Engineer: The target is a bacterial pyrimidine/purine nucleoside phosphorylase, and the site is a surface of strands and adjoining loops. The binder is an antibody Fv.

Target sequence: MSKKINNATIVQNANVYFDGKVNSRTVETADGEIVTLGFMQPGSYEFNTSSTELMTVLNGSMVIKRENDDDWKEFTAGTSFTVAKDSSFQVKVDTFADYSCSYS

Starting antibody: VH: DVKLVESGGGLVKLGGSLKLSCAASGFTSTNPWESWVRQTPEKRLELVAVIQDHIGKTYYPDTVKGRFTISRDNAQNTLYLQMSSLKSEDTALYYCARDEYGTSTGINYWGQGTTLTVSS VL: DVVMTQTPLSLPVSLGDQASISCRSSQSLLSSSGYKYLHWYLQKPGQSPKLLIYKASNLASGVPDRFSGSGSGTDFTLKISRVEAEDLGVYFCSQSKGSRITFGGGTKLEIK

Computed backbone of the complex, before any changes:
């Protein structure tokens, strides 16, 4: 059974990255929190952070390397990782990655 | 092709207010890191505002915090800088600036700039 | 904030000379994964700045290969192997850690 976000405000227009290979939608929860729900096609990507990000993989998988990681780390459906603010991380996606990102 | 055009600069008295606009066209990304950077009469470059509109996050250096507000109108594809309580130190050429992909590749697009002069 | 210091302030050259510009940061701009938060811009006379080099050593689109960038940590260098008239202007380094971009004071490359 899929998790639900109830009574949210959803920004209709997608956020589009990397020529459409990555997209997300911005969702404001009933509590006023911002979450982006996104999808990554196969590829290699790099992201900067200005806030602490909690990334949760919902379906598929991704392999990531944060600024201070020694090695690449794989995250599959149901797992999460944090990226520090004012930092960056690299992402490799073999098949697809369906994710949620929250910001603090 | 891709283009950033600033407008709204002018002569303003100390303590006054002014709103700058930046019209964007030709870009394929919908969620860039966008900013305002000013160039002082001494030719120094200073960041004055950043927006990541997709998450509602903004940043201002202490020199302008509380006086400047960056915002975006996605329907008009236009970036704004609302300035108030203007000081002589705010006299500068104001550029809008954009990182097309929201990555750490630096500012790869700059407008032509619009001049603000603050007089006593 | 991260303070960026450029030297020299002015660099007079003859066409065809090699030019070298230094940028130093008050904090390391290198991550353990090799990410470098250092970029270079050129502002030609009467124009806005234009990205030249990103992540210390990568040439921006359309930038000729006579330009190169190097360095790590707190010390970075931009080099021009053979200066041409179109290279004249003011060079700025900058750091982009997070949303708190700061710039060096600029280096004016000019004909002596």
């Amino acid at each position: 059974m899929s998790k639900k976000i109830n009574n949210a405000t959803i920004v209709q227009n997608a956020n589009v990255y990397f020529d459409g290979k990555v997209n997300s939608r911005t969702v404001e929860t009933a509590d006023g929190e911002i979450v982006t729900l996104g999808f990554m096609q196969p590829g290699s990507y790099e992201f900067n952070t200005s806030s602490t990000e909690l990334m949760t993989v919902l379906n598929g998988s991704m392999v990531i390397k944060r600024e201070n990681d020694d090695d690449w780390k794989e995250f599959t459906a149901g797992t999460s990782f944090t990226v520090a603010k004012d930092s960056s991380f690299q992402v490799k996606v073999d098949t697809f990655a369906d994710y949620s990102c929250s910001y603090s | 092709d891709v283009k950033l055009v600033e407008s709204g600069g002018g002569l303003v008295k100390l303590g006054g207010s002014l709103k700058l606009s930046c019209a964007a066209s030709g870009f394929t990304s919908t969620n860039p890191w966008e900013s305002w950077v000013r160039q002082t009469p001494e030719k120094r470059l200073e960041l004055v505002a950043v927006i990541q509109d997709h998450i509602g996050k903004t940043y201002y250096p202490d020199t302008v915090k509380g006086r400047f507000t960056i915002s975006r109108d996605n329907a008009q594809n236009t970036l704004y800088l609302q300035m108030s309580s203007l000081k002589s130190e705010d006299t500068a050429l104001y550029y809008c600036a954009r990182d097309e992909y929201g990555t750490s590749t630096g500012i790869n697009y700059w407008g032509q700039g619009t001049t603000l002069t603050v007089s006593s | 904030d991260v303070v960026m210091t450029q030297t020299p302030l002015s660099l007079p050259v003859s066409l065809g000379d090699q030019a070298s510009i230094s940028c130093r940061s008050s904090q390391s701009l290198l991550s353990s994964s090799g990410y470098k938060y250092l970029h270079w811009y050129l502002q030609k006379p009467g124009q806005s700045p234009k990205l030249l080099i990103y992540k210390a050593s990568n040439l921006a689109s359309g930038v000729p290969d006579r330009f190169s960038g190097s360095g790590s940590g707190t010390d970075f260098t931009l080099k021009i192997s053979r200066v041409e008239a179109e290279d004249l202007g003011v060079y700025f380094c900058s750091q982009s850690k997070g949303s708190r971009i700061t710039f060096g004071g600029g280096t004016k490359l000019e004909i002596k």

How does the antibody sit?

Analyst: I mark its heavy and light chains H: and L:, leave target residues unprefixed, and number each chain sequentially. The heavy chain covers the regions around Y17, I34 and S50, while the light chain faces E46, E67 and S88. All structures and binding effects here are a prediction model's presumably sensible guesses, not measurements.

Engineer: What does L:L30E do in CDR-L1?

Analyst: It is predicted to be beneficial and becomes the parent sequence, the base for further changes and comparisons. Neither leucine nor glutamate touches the target steadily, so the effect may be indirect. Elsewhere, H:K57, H:Y101 and L:S31 gain hydrogen bonds to the target.

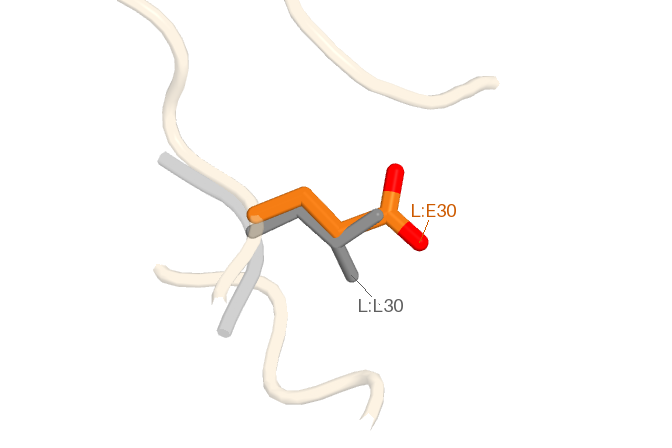
L:L30E, with the old side chain gray and the new orange; target residues, blue in close-ups, are too distant to appear. Throughout, dashed lines are the polar contacts of just the one model drawn; the text follows the consensus of the predictions, so the two can differ.

Engineer: And H:N31W + H:W33T + H:S104H + L:S99K?

Analyst: This design is far less likely to bind, by the model. In the parent sequence, H:W33 lies against N48, T49 and S50, and the H:S104 backbone hydrogen-bonds to N48, while the other two positions hardly engage. The changed antibody cannot be placed reliably. Losing the tryptophan's broad ring is a plausible cause, but it is not isolated.

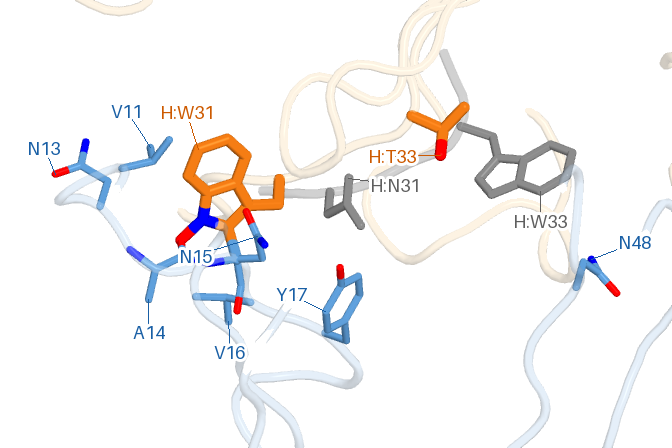
H:N31W + H:W33T, with target residues including N15, V16, Y17 and N48.

Engineer: What about H:E100Y + H:Y101N in CDR-H3?

Analyst: The modelled interaction gets stronger, and both changes are kept. H:100 has no stable contact either way. Asparagine at H:101 retains the tyrosine's contact with F18 but gives up Y17 and D19, while H:S29 gains a hydrogen bond to the D19 backbone. Removing negative charge from a loop near D19 may help.

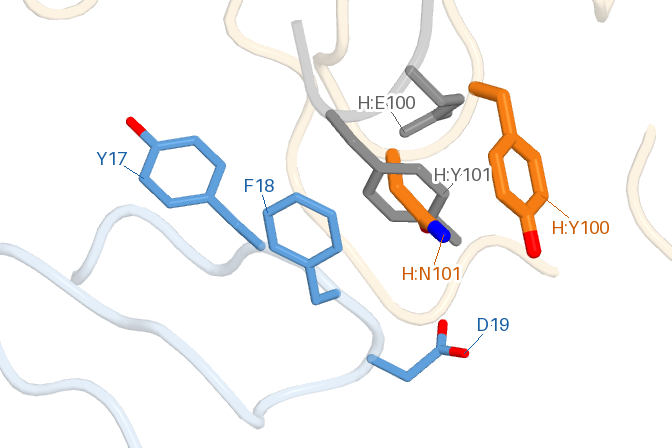
H:E100Y + H:Y101N beside target Y17, F18 and D19.

Engineer: How does H:P32A + H:S104M + L:S31L + L:Y37I fare?

Analyst: It is expected to hurt, so it is dropped. H:P32A loses contact with Y17. The other changes replace hydroxyls with nonpolar groups, removing hydrogen bonds from H:104 to E46 and N48, from L:31 to the E67 backbone, and from L:37 to E67 and S88. Greasy side chains probably suit this polar patch poorly.

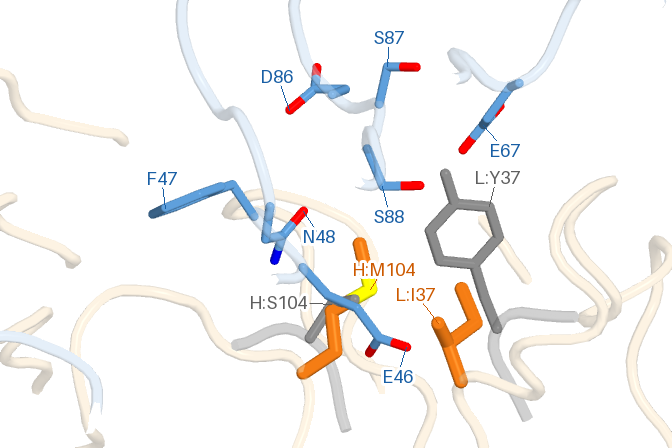
H:S104M + L:Y37I, with target residues including E46, N48, E67 and S88.

Engineer: What happens with L:Y35N in CDR-L1?

Analyst: The modelled interaction gets weaker, so tyrosine stays. Both residues hydrogen-bond to E46, but only tyrosine also rests against E46 and S88. That suggests the ring's surface matters beyond the hydrogen bond.

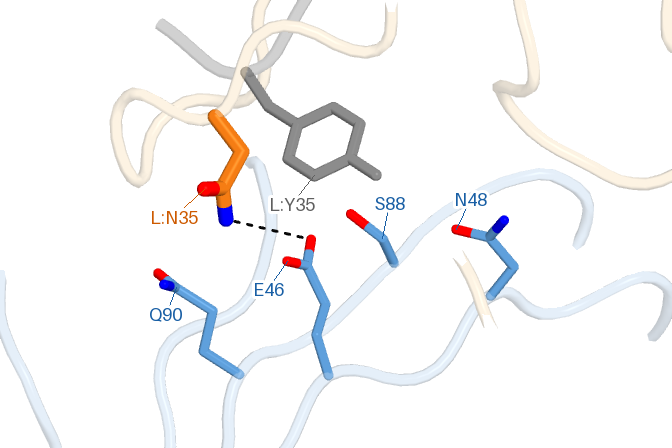
L:Y35N near target E46, N48, S88 and Q90.

Engineer: And the pair L:S31T + L:Y35N?

Analyst: It is predicted to be strongly deleterious. L:T31 still touches E67 but lacks serine's hydrogen bond to its backbone, and L:N35 only grazes E46 and Q90. L:S32 and L:S33 also lose bonds to N68 and E67 respectively, suggesting that the loop's hold loosens more widely.

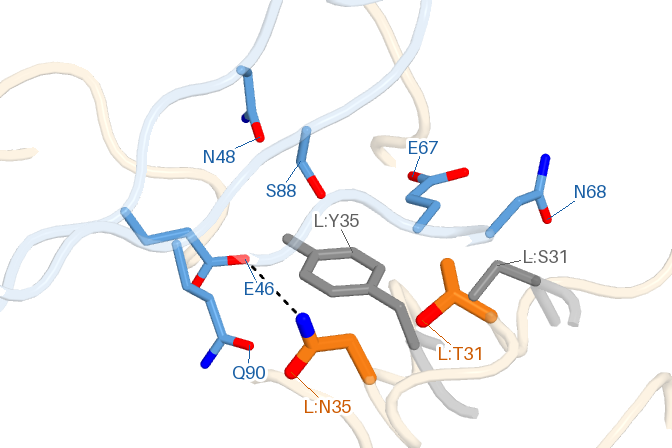
L:S31T + L:Y35N, with target residues including E46, E67, N68 and S88.

Engineer: What does L:S31T do alone?

Analyst: It is expected to reduce affinity in this parent sequence and is set aside. The hydrogen bond to the E67 backbone again disappears while the contact remains. Threonine keeps a hydroxyl, but in this setting its extra methyl may turn that group away.

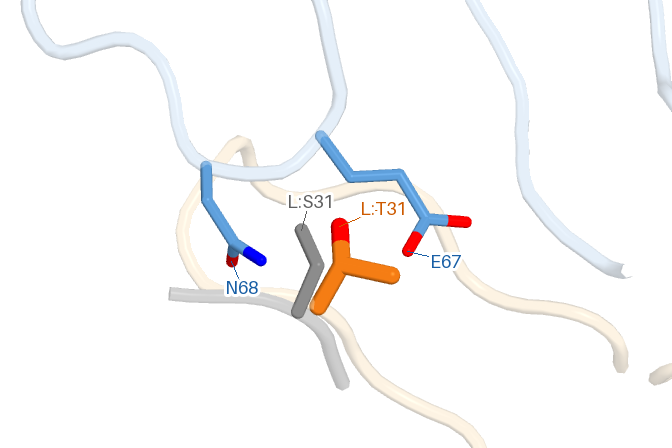
L:S31T beside target E67 and N68.

Engineer: How about L:S33T + L:Y35S?

Analyst: By the model, this design is less likely to bind. The pose moves, and L:33 trades its bonds to the E67 backbone for contacts with K65 and Q90. L:S35 hydrogen-bonds to E46 and Q90 but lacks the ring's packing. The new polar contacts apparently do not repay those losses.

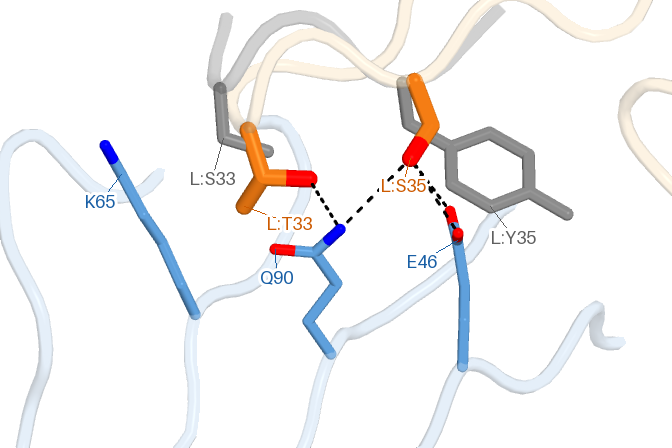
L:S33T + L:Y35S near target E46, K65 and Q90, with the old binder overlaid on the new pose.

Engineer: In CDR-H2, what comes of H:H54W?

Analyst: The modelled interaction gets much weaker. Tryptophan touches N15 as histidine does, but the hydrogen bond from the H:54 backbone to T26 is gone. H:S104 and L:S31 lose bonds too, so the larger ring may disturb how the whole antibody sits.

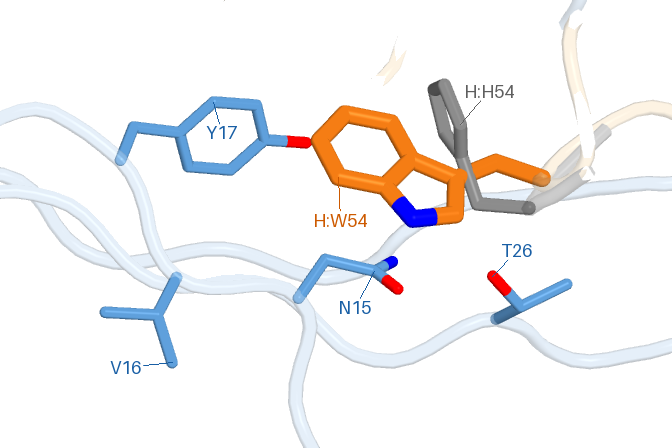
H:H54W among target N15, V16, Y17 and T26.

Engineer: And H:I55L + H:N101E?

Analyst: The pair is predicted to be deleterious. Leucine keeps isoleucine's contact with Y103 but loses I34. H:E101 still touches F18 and adds a bond to its backbone, yet brings a negative charge close to D19. Either the poorer hydrophobic fit or the repulsion could be responsible.

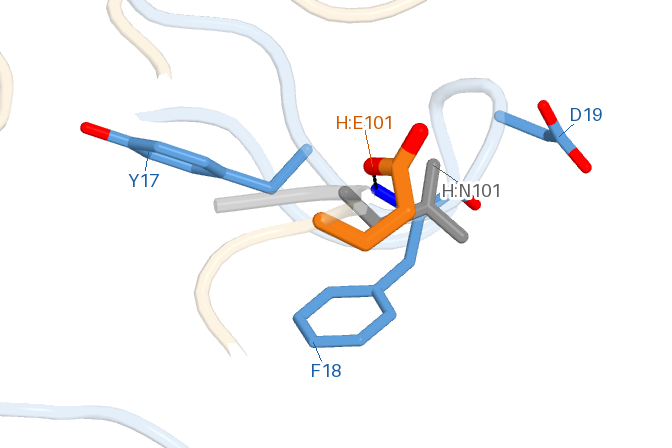
H:N101E beside target Y17, F18 and D19.

Engineer: What is the effect of H:K57L?

Analyst: It is expected to hurt. This CDR-H2 lysine hydrogen-bonds to S51 and the backbone of S50, whereas leucine merely brushes them. That target loop seems to favor a long side chain ending in a hydrogen-bond donor.

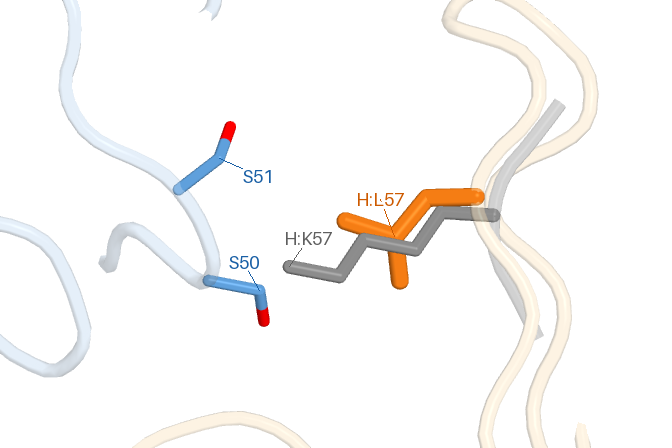
H:K57L next to target S50 and S51.

Engineer: What about H:T28Y + H:W33Q + H:S104T + L:S33Y?

Analyst: This design is expected to reduce affinity sharply. H:28 loses its bond to D19, H:33 leaves N48, T49 and S50, and H:104 touches N48 without its former hydrogen bonds. L:Y33 reaches K65, R66, S88 and Q90 but abandons the E67 backbone. With so much altered, no single change can take the blame.

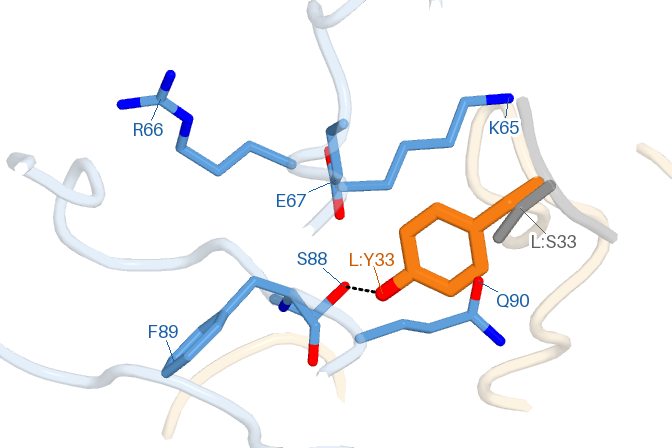
L:S33Y near target K65, R66, E67, S88 and Q90, with the old binder overlaid on the new pose.

Engineer: How does H:H54D + H:T103L turn out?

Analyst: The modelled interaction weakens, so the parent sequence stands. Aspartate preserves the N15 and T26 contacts and adds a hydrogen bond to Y17. In CDR-H3, H:103 stays on F18 but swaps E46 for F47, and H:S104 loses its bond to E46. The cost may lie there, though the changes are not separated.

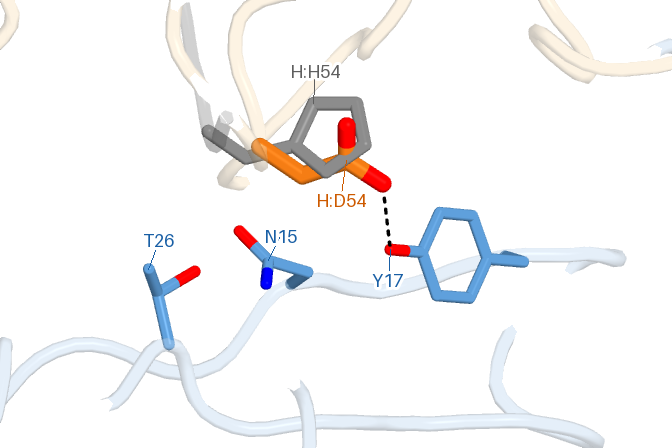
H:H54D with target N15, Y17 and T26.

Engineer: And H:H54D + H:N101Q + H:G102Q + L:K97R?

Analyst: This set is expected to enhance affinity and becomes the parent sequence. H:D54 again adds the bond to Y17, H:Q101 stays against F18, and H:102, previously unengaged, forms a backbone-to-backbone bond with N48. In CDR-L3, arginine keeps lysine's salt bridge to E67 and also lies against D86. Adding contacts while preserving existing ones probably helps, but the credit belongs to the group.

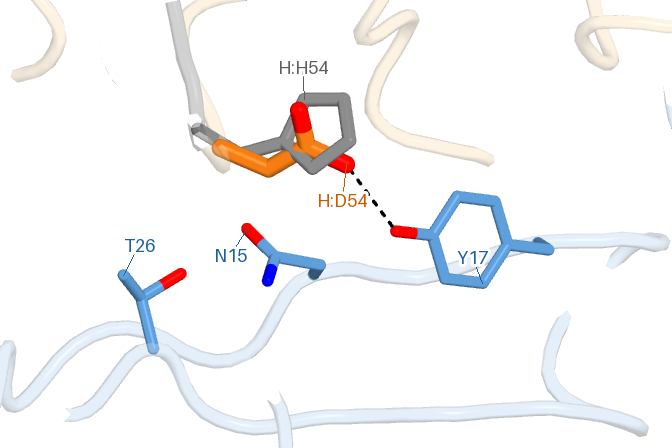
H:H54D in this design, beside target N15, Y17 and T26.

Engineer: What does H:D53V + L:S31T give?

Analyst: A design more likely to bind, by the model, and both changes carry forward. H:53 has no lasting target contact before or after. Here L:T31 retains the bond to the E67 backbone that it loses in the earlier designs, so threonine's effect appears to depend on its surroundings. H:T30 gains contact with Y17 while H:T28 and H:W33 lose some contacts, leaving the improvement largely unexplained.

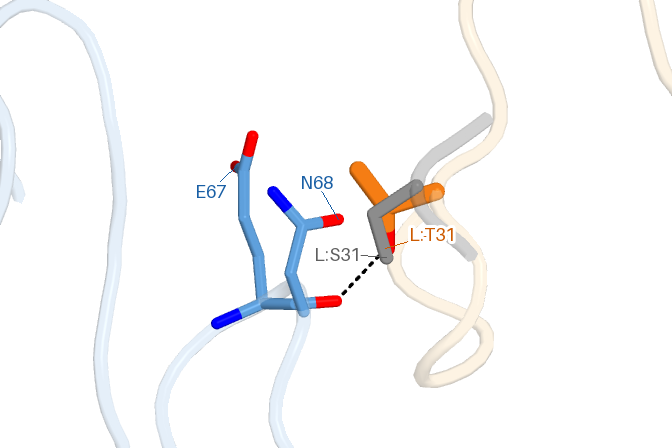
L:S31T in this design, with target E67 and N68.

Engineer: How about H:S29H + H:T30E + H:P32L + H:T105E?

Analyst: It is expected to hurt badly. In CDR-H1, H:T30 bonds to the V16 backbone, and both it and H:P32 lean on Y17. Their replacements hold neither residue. H:29 stays marginal and H:105 stays out of steady contact, so detachment from this target strand is the likeliest explanation.

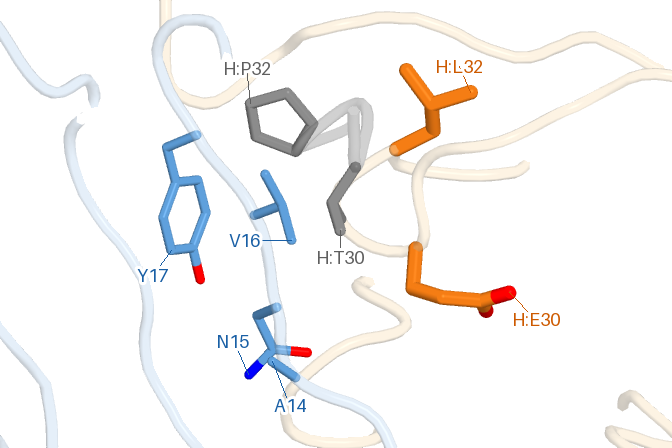
H:T30E + H:P32L by target A14, N15, V16 and Y17.

Engineer: And H:T30Y by itself?

Analyst: The change is predicted to be deleterious, so threonine stays. Tyrosine keeps the backbone pairing with V16 and rests against it, but loses threonine's side-chain bond to that backbone and its Y17 contact. A hydroxyl close to the main chain seems to fit better than one at the end of a ring.

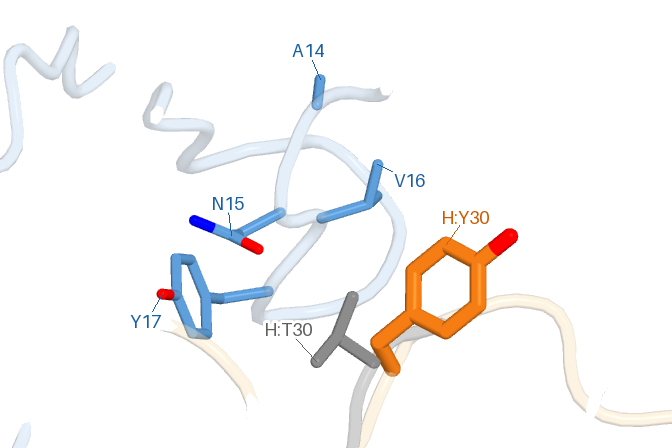
H:T30Y alongside target A14, N15, V16 and Y17.

Engineer: What happens with L:T31Y + L:Y35P?

Analyst: Binding becomes far less likely, by the model. L:Y31 touches E67 without bonding to its backbone, and L:P35 loses S88 and only skims E46. L:S32 and L:S33 lose hydrogen bonds as well. A bulky ring and a backbone-constraining proline may together distort CDR-L1.

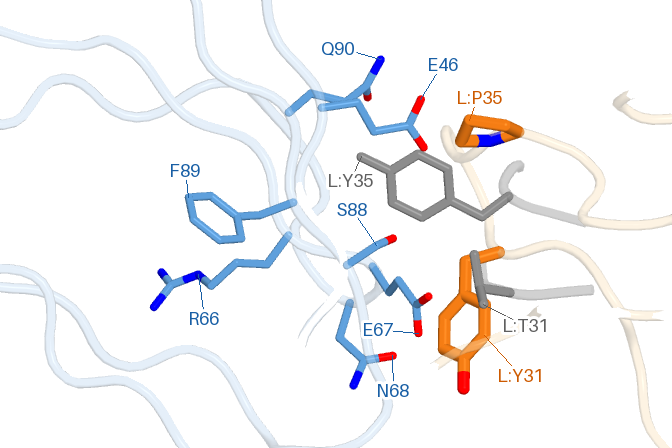
L:T31Y + L:Y35P, with target residues including E46, E67, N68 and S88.

Engineer: Which design is best overall?

Analyst: The one carrying H:D53V + H:H54D + H:E100Y + H:Y101Q + H:G102Q + L:L30E + L:S31T + L:K97R. Its modelled interaction is far stronger than the starting antibody's, and its interface is predicted with confidence.

Its sequence: VH: DVKLVESGGGLVKLGGSLKLSCAASGFTSTNPWESWVRQTPEKRLELVAVIQVDIGKTYYPDTVKGRFTISRDNAQNTLYLQMSSLKSEDTALYYCARDYQQTSTGINYWGQGTTLTVSS VL: DVVMTQTPLSLPVSLGDQASISCRSSQSLETSSGYKYLHWYLQKPGQSPKLLIYKASNLASGVPDRFSGSGSGTDFTLKISRVEAEDLGVYFCSQSRGSRITFGGGTKLEIK

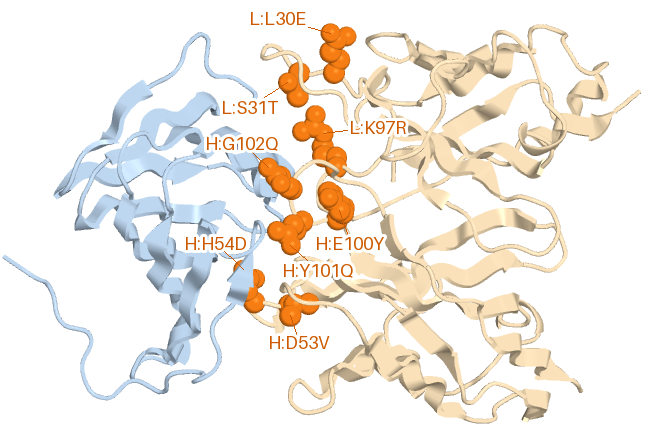
The whole final complex, with the target pale blue, the binder pale orange and side chains that differ from the start as orange spheres.

Engineer: So what does this target want from a binder?

Analyst: Around E67 and N68, the predictions favor small hydroxyl-bearing residues that can approach the target backbone: serines at L:32 and L:33, and serine or, depending on context, threonine at L:31. Tyrosine is favored at L:35 for its packing. The best design also keeps L:Y37 hydrogen-bonded to E67 and S88, and pairs positive charges at L:55 and L:97 with E46 and E67 respectively.

On the heavy chain, the predictions favor threonine at H:30 against the V16 backbone and lysine at H:57 for S50 and S51. Support is less direct, coming from grouped changes, for proline at H:32 and aspartate at H:54 by Y17, tryptophan at H:33 on S50, isoleucine at H:55 against I34 and Y103, and glutamines at H:101 and H:102 by F18.

They disfavor large rings at H:30 and H:54, nonpolar replacements for hydrogen-bonding side chains, and possibly negative charge near D19. Designs that trade away bonds to the V16 or E67 backbone are predicted to fare worse, even when they pick up new contacts elsewhere.